# Side-chain substitutions in an antibody Fv against a bacterial monooxygenase

The target is antibiotic biosynthesis monooxygenase from an Acidimicrobiaceae bacterium.

Target sequence: MQLIYFETVRDSHDNDDLHATAVADMRVLAEETDGFVQWRDRDEGLTYWGVVIFENEEAAVRWSTHPDHARIHNLAEGGLYASIRTIAFDSVRDKSYRDGA

Starting Fv, numbered sequentially along each chain: VH: QVQLVQSGAEVKKPGSSVKVSCKASGGTFNKHLDGWVRQAPGQGLEWVGSVIRAYGITNYARKFQGRVTITADKSSNIAYMELTSLRFEDTAVYYCARAYFVPIRESSRYRYRGMDVWGQGTTVTVSS VL: QSALTQPPSASGSPGQSVTISCTGTYNGVRFFRFASWYQQHAGKVPKLMIFEVSERPSGVPDRFSGSKSGNTASLTVSGLQAEDEADYYCSSILSLLSPIVFGGGTKLTVL

Computed backbone of the complex, before any changes:
């Protein structure tokens, strides 16, 4: 699996609605990409962060290189963010536990 | 109960420009997208472009890129579509239409209702 | 240029059901989450019949239903009536900041 961590920081609340729309559009694009696994995010006021998980690097690259990924990013970025950070991770172990029924 | 009223029919020469207006009345508080859709005689519906006036963000169909400008007046409920360098094949009925969207609370998602309000259409005829 | 493919025509007798398909992708991803269907009678403005795949606006009869499977959205008109004779267009967006796409339209004839 590949996990992409993303974080944005804004200087003010002036563009809250545009930011929310851009994030929602990015999430739709991810969810409609073959190999999508999960999206989790957190809104901490002017700091917004999250993770998106894909089955493999090919799926993650399909999302990150999609023309609409760049379009959404560029429409949202005109002075909107003080900083943007992304980090890609490959899974080393994948274990889960569920109580017996 | 939003109504969209468009400007009247236009007859234009090739190479000229046309600017169609779309005035909304009876509006609601919902977030919306104002779209422009045309229909040439005997043909289907074709998206030209749209604007989200709250953000000042426009989007244009590739075939119209460089010839179309879509704007919305900040102080009024009027949107405009201007198409330049008119060709005979630009002869069509041009509709404005409005789509509402609503963010889903505590989620990075939204509802999208499609274009549920349409103007009456503006016939643009390009002839020499 | 439509990226969405619809049959150019469909027909049925009164009381029957007719299904109109709409097939396509947008730059290699599925995009029918926001599929919509529009009805247009001759000389009239389009009317929204279905949004978000299967939701009906107020005033649209429940004999109009929508669904999707894979890269296909479908409109089903059950209990076909004479007034259902019209052109039907599918439409979708990937997302709010993305282009809006229309299908080529399907002429529905009631026999």
């Amino acid at each position: 699996m590949q996990l992409i961590y993303f974080e944005t920081v804004r200087d003010s609340h002036d563009n809250d609605d545009l930011h929310a729309t851009a994030v929602a559009d990015m999430r739709v694009l991810a969810e409609e990409t073959d190999g999508f696994v999960q999206w989790r995010d957190r809104d901490e006021g002017l700091t917004y962060w999250g993770v998106v998980i894909f089955e493999n690097e090919e799926a993650a690259v399909r999302w990150s290189t999609h023309p609409d990924h760049a379009r959404i990013h560029n429409l949202a970025e005109g002075g909107l963010y003080a900083s943007i950070r992304t980090i890609a991770f490959d899974s080393v172990r994948d274990k889960s536990y569920r109580d017996g029924a | 109960q939003v109504q969209l009223v468009q400007s009247g029919a236009e007859v234009k020469k090739p190479g000229s420009s046309v600017k169609v207006s779309c005035k909304a009345s009876g509006g609601t508080f919902n977030k919306h997208l104002d779209g422009w859709v045309r229909q040439a005689p005997g043909q289907g519906l074709e998206w030209v472009g749209s604007v989200i006036r709250a953000y000042g963000i426009t989007n244009y169909a590739r075939k119209f890129q460089g010839r179309v400008t879509i704007t919305a007046d900040k102080s009024s409920n009027i949107a405009y579509m201007e198409l330049t360098s008119l060709r005979f094949e630009d002869t069509a009925v041009y509709y404005c239409a409005r789509a509402y969207f609503v963010p889903i609370r505590e989620s990075s998602r939204y509802r999208y209702r499609g274009m549920d309000v349409w103007g009456q259409g503006t016939t643009v005829t390009v002839s020499s | 240029q439509s990226a969405l493919t619809q049959p150019p025509s469909a027909s049925g007798s009164p009381g029957q059901s007719v299904t109109i398909s709409c097939t396509g992708t947008y730059n290699g991803v599925r995009f029918f989450r926001f599929a919509s269907w529009y009805q247009q009678h001759a000389g009239k403005v389009p009317k929204l019949m279905i949004f978000e795949v299967s939701e009906r606006p107020s005033g649209v009869p429940d004999r109009f239903s929508g669904s999707k499977s894979g890269n296909t959205a479908s409109l089903t008109v059950s209990g076909l009536q004479a007034e259902d004779e019209a052109d039907y267009y599918c439409s979708s967006i990937l997302s709010l900041l993305s282009p809006i796409v229309f299908g080529g339209g399907t002429k529905l004839t009631v026999l």

All structures and binding effects described here are computed predictions, not measurements.

## 1. VH N59→H/VH Y110→W/VL L97→I

Relative to the starting sequence, this variant shows a predicted loss of binding. In the parent sequence, VH Y110 hydrogen-bonds to target D25, VL L97 packs against target T21, D25 and L75, and VH N59 only grazes target R71. The variant has no reliable pose, and no single substitution can be blamed.

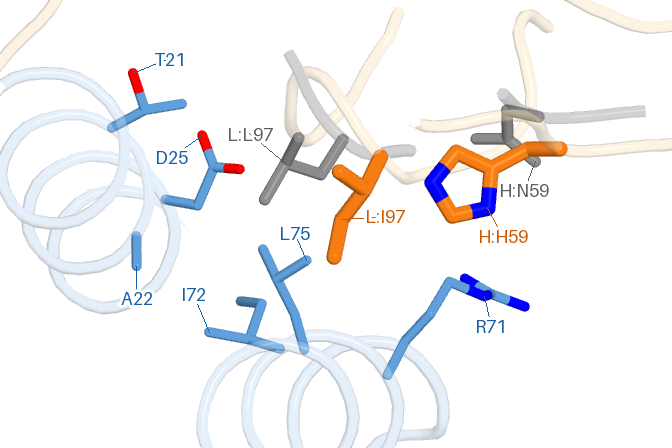
VL L97→I and VH N59→H near target T21, D25, R71 and L75, with old side chains gray, new ones orange and target residues blue. These views use one predicted model apiece and draw its polar contacts as dashes; the description keeps to bonds found in a majority of the models.

## 2. VL R30→D

Built from the same parent sequence, this variant is predicted to be the weaker binder. The CDR-L1 arginine forms salt bridges with target E32 and D34. Aspartate probably repels this acidic patch, and no dependable pose emerges.

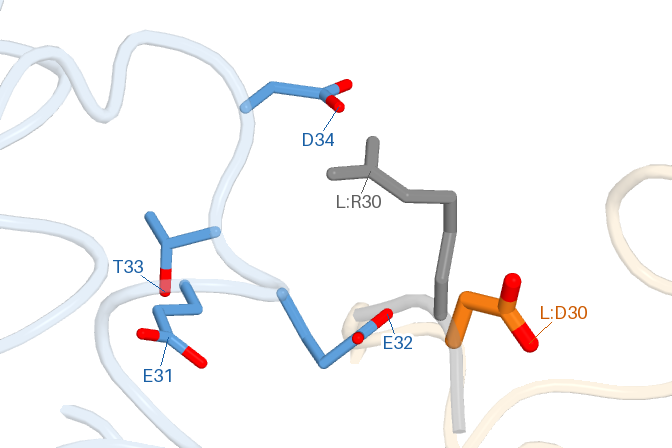
VL R30→D beside target E31, E32, T33 and D34.

## 3. VH K31→V

Swapped into the parent sequence, this substitution barely alters predicted binding. The CDR-H1 lysine forms a salt bridge with target D17, whereas valine makes no lasting contact. The bridge appears dispensable, although lysine is retained.

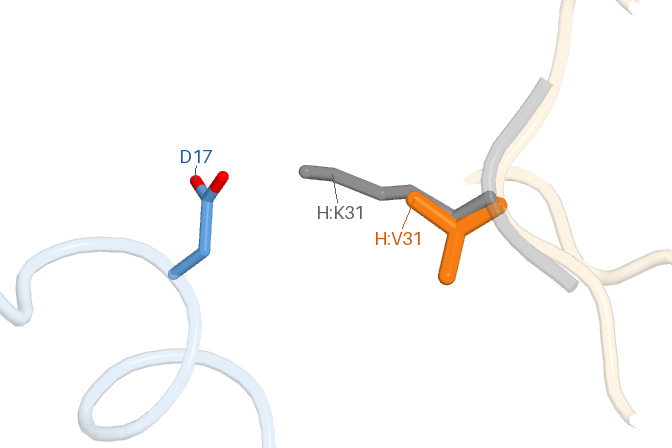
VH K31→V beside target D17.

## 4. VL S98→I

All told, this variant is predicted to bind more weakly. The CDR-L3 serine hydrogen-bonds to target D68. Isoleucine has no hydroxyl and adds bulk, either of which could explain why the variant cannot be placed with confidence.

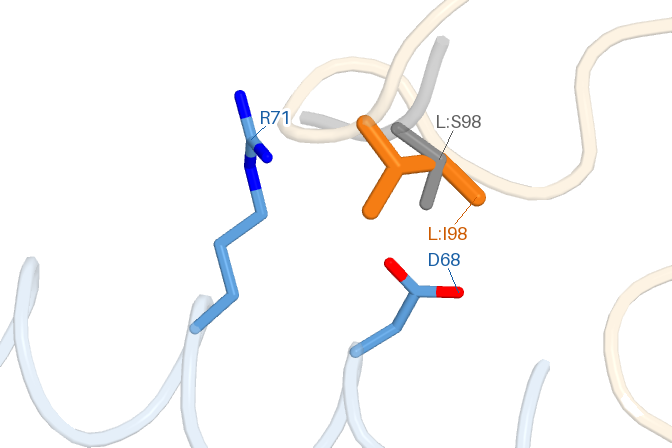
VL S98→I near target D68 and R71.

## 5. VH K31→H/VL V53→N/VL L97→F

The computed result is a loss relative to the parent sequence. VL V53 has no steady target contact, and the VH K31 bridge appears expendable. Suspicion falls on VL L97, where a ring may crowd the target helices, but the pose is uncertain and the substitutions are not separated.

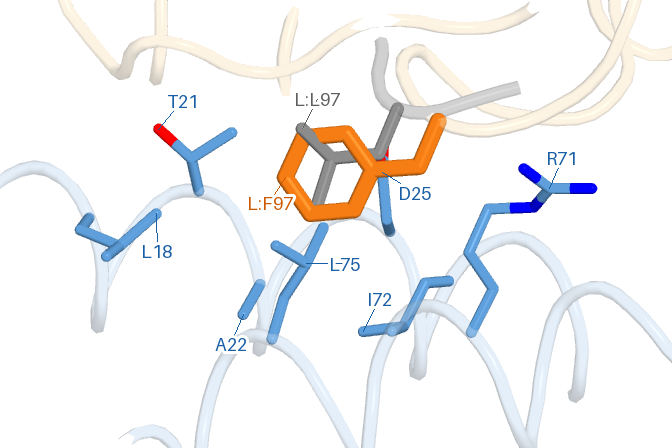
VL L97→F among target L18, T21, D25, I72 and L75.

## 6. VL S95→D/VL L96→R/VL L97→Y

This variant is expected to bind less well than the parent sequence. The original CDR-L3 residues lie against target T21 and D25, with both leucine backbones hydrogen-bonding to D25. A new carboxylate near D25 and two larger side chains could each disturb this fit, though no trustworthy pose is available to show it.

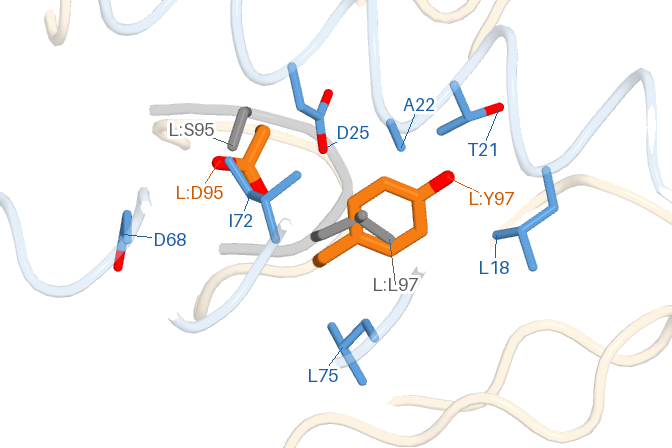
VL L97→Y and VL S95→D, overlaid on the parent pose, near target T21, D25, D68 and L75.

## 7. VL S95→L

This substitution boosts predicted binding. Serine packs only against target D25, while leucine also reaches V28, L29 and D68. Covering this partly hydrophobic surface apparently outweighs the contacts lost between VL L94 and target L29 and between VL L97 and target L75. The variant becomes the parent sequence.

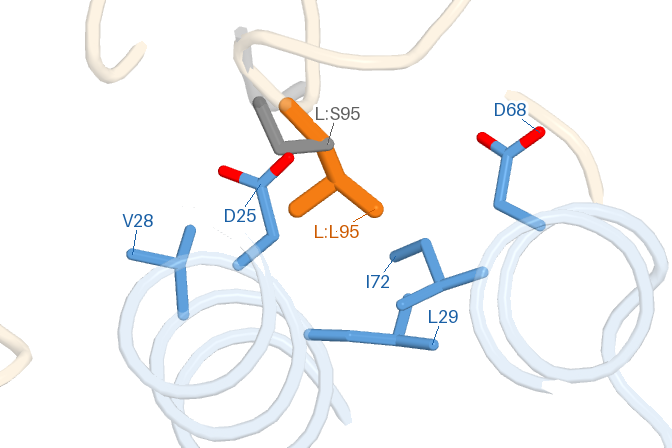
VL S95→L among target D25, V28, L29, D68 and I72.

## 8. VL R30→K

Overall, this variant is predicted to bind about as well as the parent sequence. Lysine keeps the salt bridge to target D34 but loses arginine's contacts with target E31 and E32. Taken with the aspartate variant, this suggests that positive charge matters more than the exact hydrogen bonds. Arginine stays.

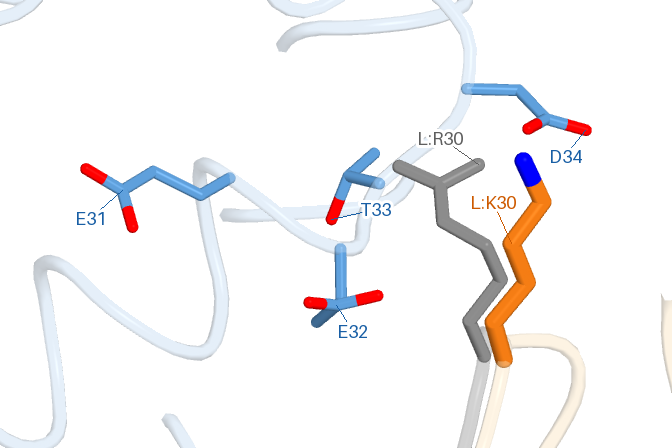
VL R30→K beside target E31, E32 and D34.

## 9. VH K31→N

The modelled result is near parity with the parent sequence. Asparagine, like valine, loses touch with target D17. VH R105 now forms a salt bridge to D17 and VH N59 hydrogen-bonds to target R71, possibly compensating. The substitution is not carried forward.

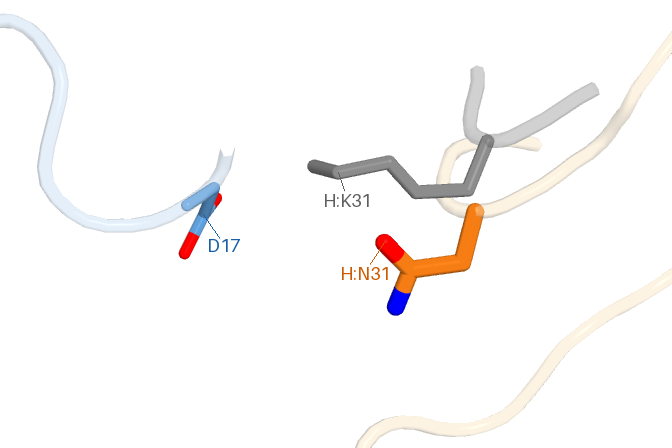
VH K31→N beside target D17.

## 10. VL R30→Y/VL L94→D/VL P99→N

This variant is predicted to be a far weaker binder, and its pose is unresolved. It removes the VL R30 charge, introduces an acid where VL L94 brushes target L29 and D68, and replaces the proline that rests against target R71. Any of these could contribute.

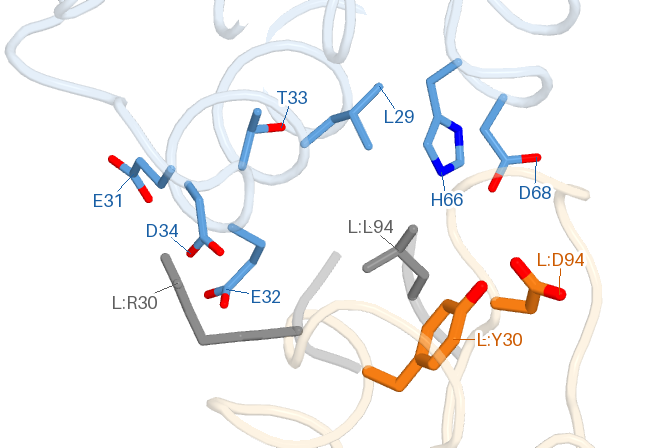
VL R30→Y and VL L94→D, overlaid on the parent pose, near target L29, E32, D34 and D68.

## 11. VL L95→M

This substitution leaves computed binding essentially unchanged. Methionine keeps leucine's contacts with target D25, V28, L29 and D68 and extends to I72. Either hydrophobic side chain seems to fill the site adequately, and leucine is kept.

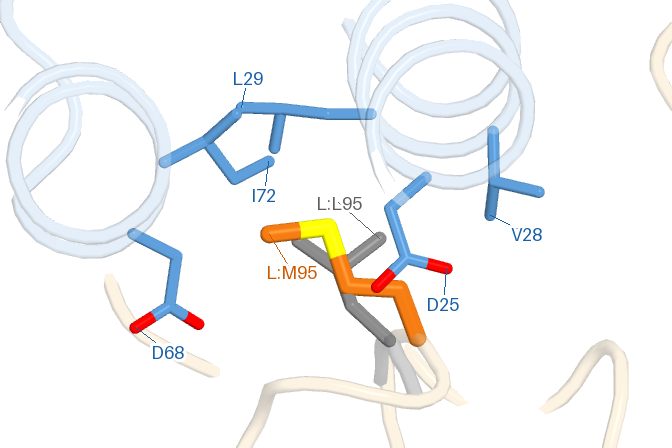
VL L95→M among target D25, V28, L29, D68 and I72.

## 12. VH P103→L

On balance, this variant is predicted to bind far more strongly. The CDR-H3 proline makes no persistent contact, whereas leucine packs against target D17 and T21. Nearby, VH R105 gains a salt bridge to target D17 and a hydrogen bond to the backbone of target D16. Leucine plausibly adds buried surface while freeing the loop to settle against the helix. This variant is the new parent sequence.

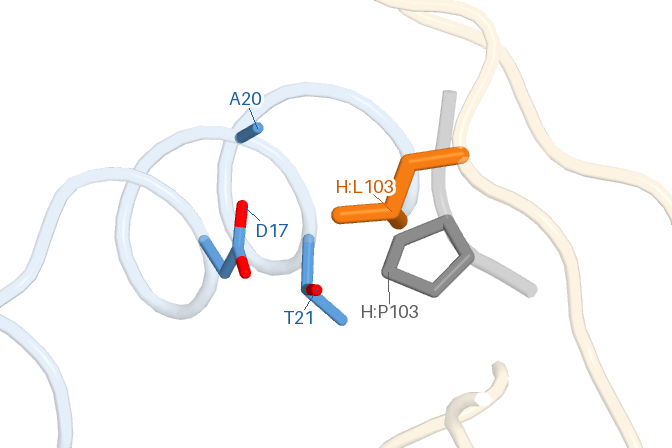
VH P103→L near target D17, A20 and T21.

## 13. VH Y55→H/VH Y110→P/VL L94→F

The predicted result is a large loss, with a shifted pose. In CDR-H2, histidine hydrogen-bonds to target N15 and D17 but gives up tyrosine's packing and hydrogen bond at T21. Proline abandons the contacts of VH Y110 with target A24, D25 and V28, and VL F94 finds no steady partner. Losing both tyrosines is a likely cause, although neither is tested alone.

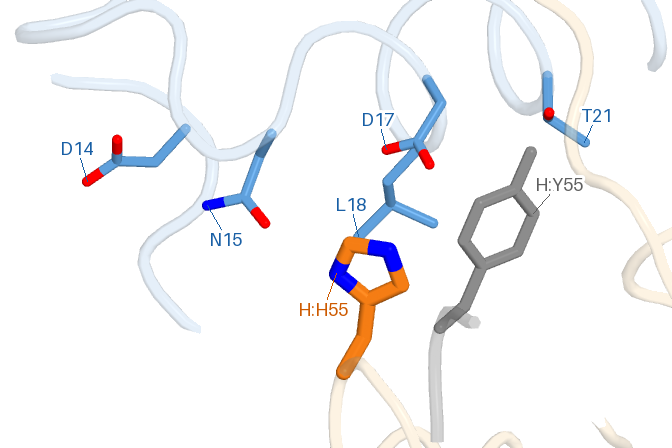
VH Y55→H near target N15, D17, L18 and T21.

## 14. VH S108→E

Toward the target, this variant is modelled as the weaker binder. The CDR-H3 serine hydrogen-bonds to target D41. Glutamate gains packing and a hydrogen bond with target Y48, but its negative charge sits close to D41. Repulsion, along with lost hydrogen bonds from VH R105 and VH S107, probably outweighs the new contacts.

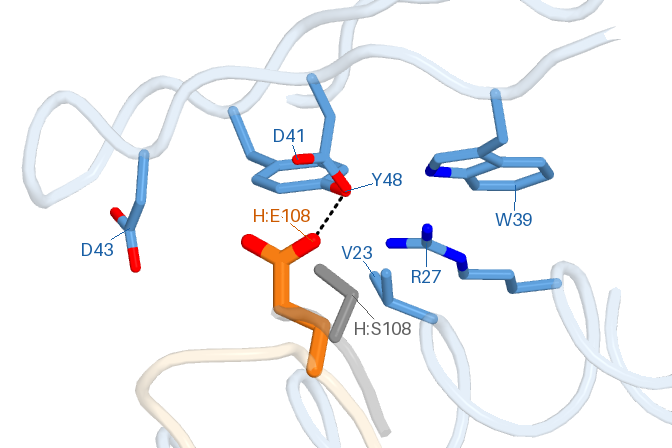
VH S108→E near target R27, D41 and Y48.

## 15. VH S107→E/VL Y26→H/VL F31→P

Together, these substitutions improve predicted binding, and they are kept. VH E107 preserves serine's backbone hydrogen bond to target R27. VL H26 gives up tyrosine's contacts with target H66 and D68 and only skims D34, while VL position 31 makes no steady contact before or after. VL G28 gains a backbone-to-backbone hydrogen bond with target D34, which suggests that CDR-L1 rearranges, but the contacts do not reveal which substitution helps.

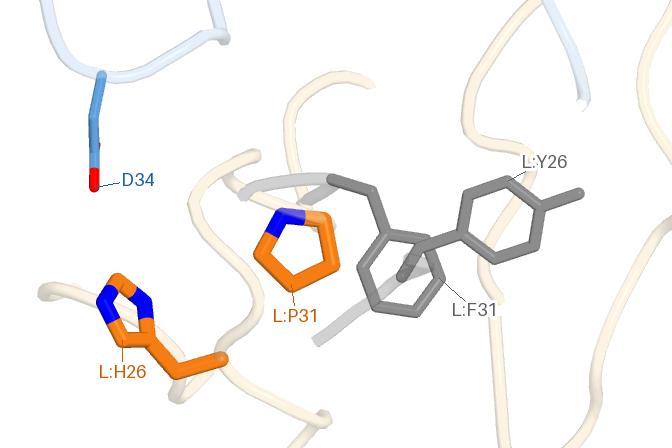
VL Y26→H and VL F31→P near target D34, with the old binder overlaid on the new pose.

## The final design

The best design carries VH P103→L/VH S107→E/VL Y26→H/VL F31→P/VL S95→L. It has a confidently modelled interface and is predicted to bind far better than the starting Fv.

Final sequence: VH: QVQLVQSGAEVKKPGSSVKVSCKASGGTFNKHLDGWVRQAPGQGLEWVGSVIRAYGITNYARKFQGRVTITADKSSNIAYMELTSLRFEDTAVYYCARAYFVLIREESRYRYRGMDVWGQGTTVTVSS VL: QSALTQPPSASGSPGQSVTISCTGTHNGVRPFRFASWYQQHAGKVPKLMIFEVSERPSGVPDRFSGSKSGNTASLTVSGLQAEDEADYYCSSILLLLSPIVFGGGTKLTVL

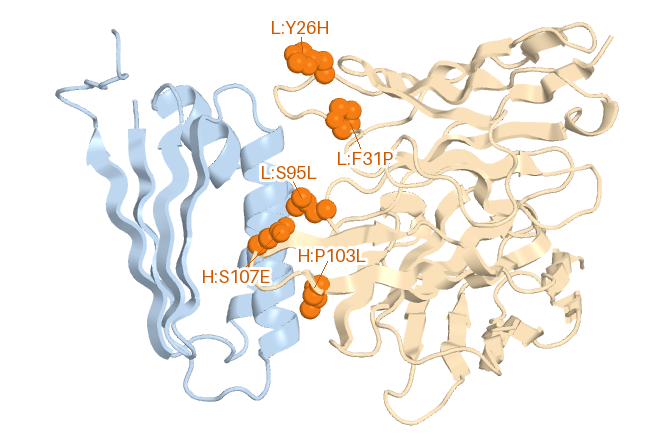
The final complex, with the target pale blue, the Fv pale orange and side chains that differ from the start as orange spheres.

The predictions favor hydrophobic coverage of the target helix running through D17, T21, D25, V28 and L29, with leucine at VH 103 and leucine or methionine at VL 95. They also support keeping VH Y55, VH Y110, VL L96 and VL L97 along this helix, although these residues change only in combinations.

At the surrounding acidic residues, the models favor arginine or lysine at VL 30, facing the target E32–D34 loop, and small hydrogen-bonding serines at VL 98 and VH 108, facing target D68 and D41. VH 31, by contrast, tolerates valine or asparagine. The substitutions predicted to be worth avoiding are those that set a carboxylate against a target acid, as at VL 30 and VH 108, or replace the VL S98 hydroxyl with hydrophobic bulk.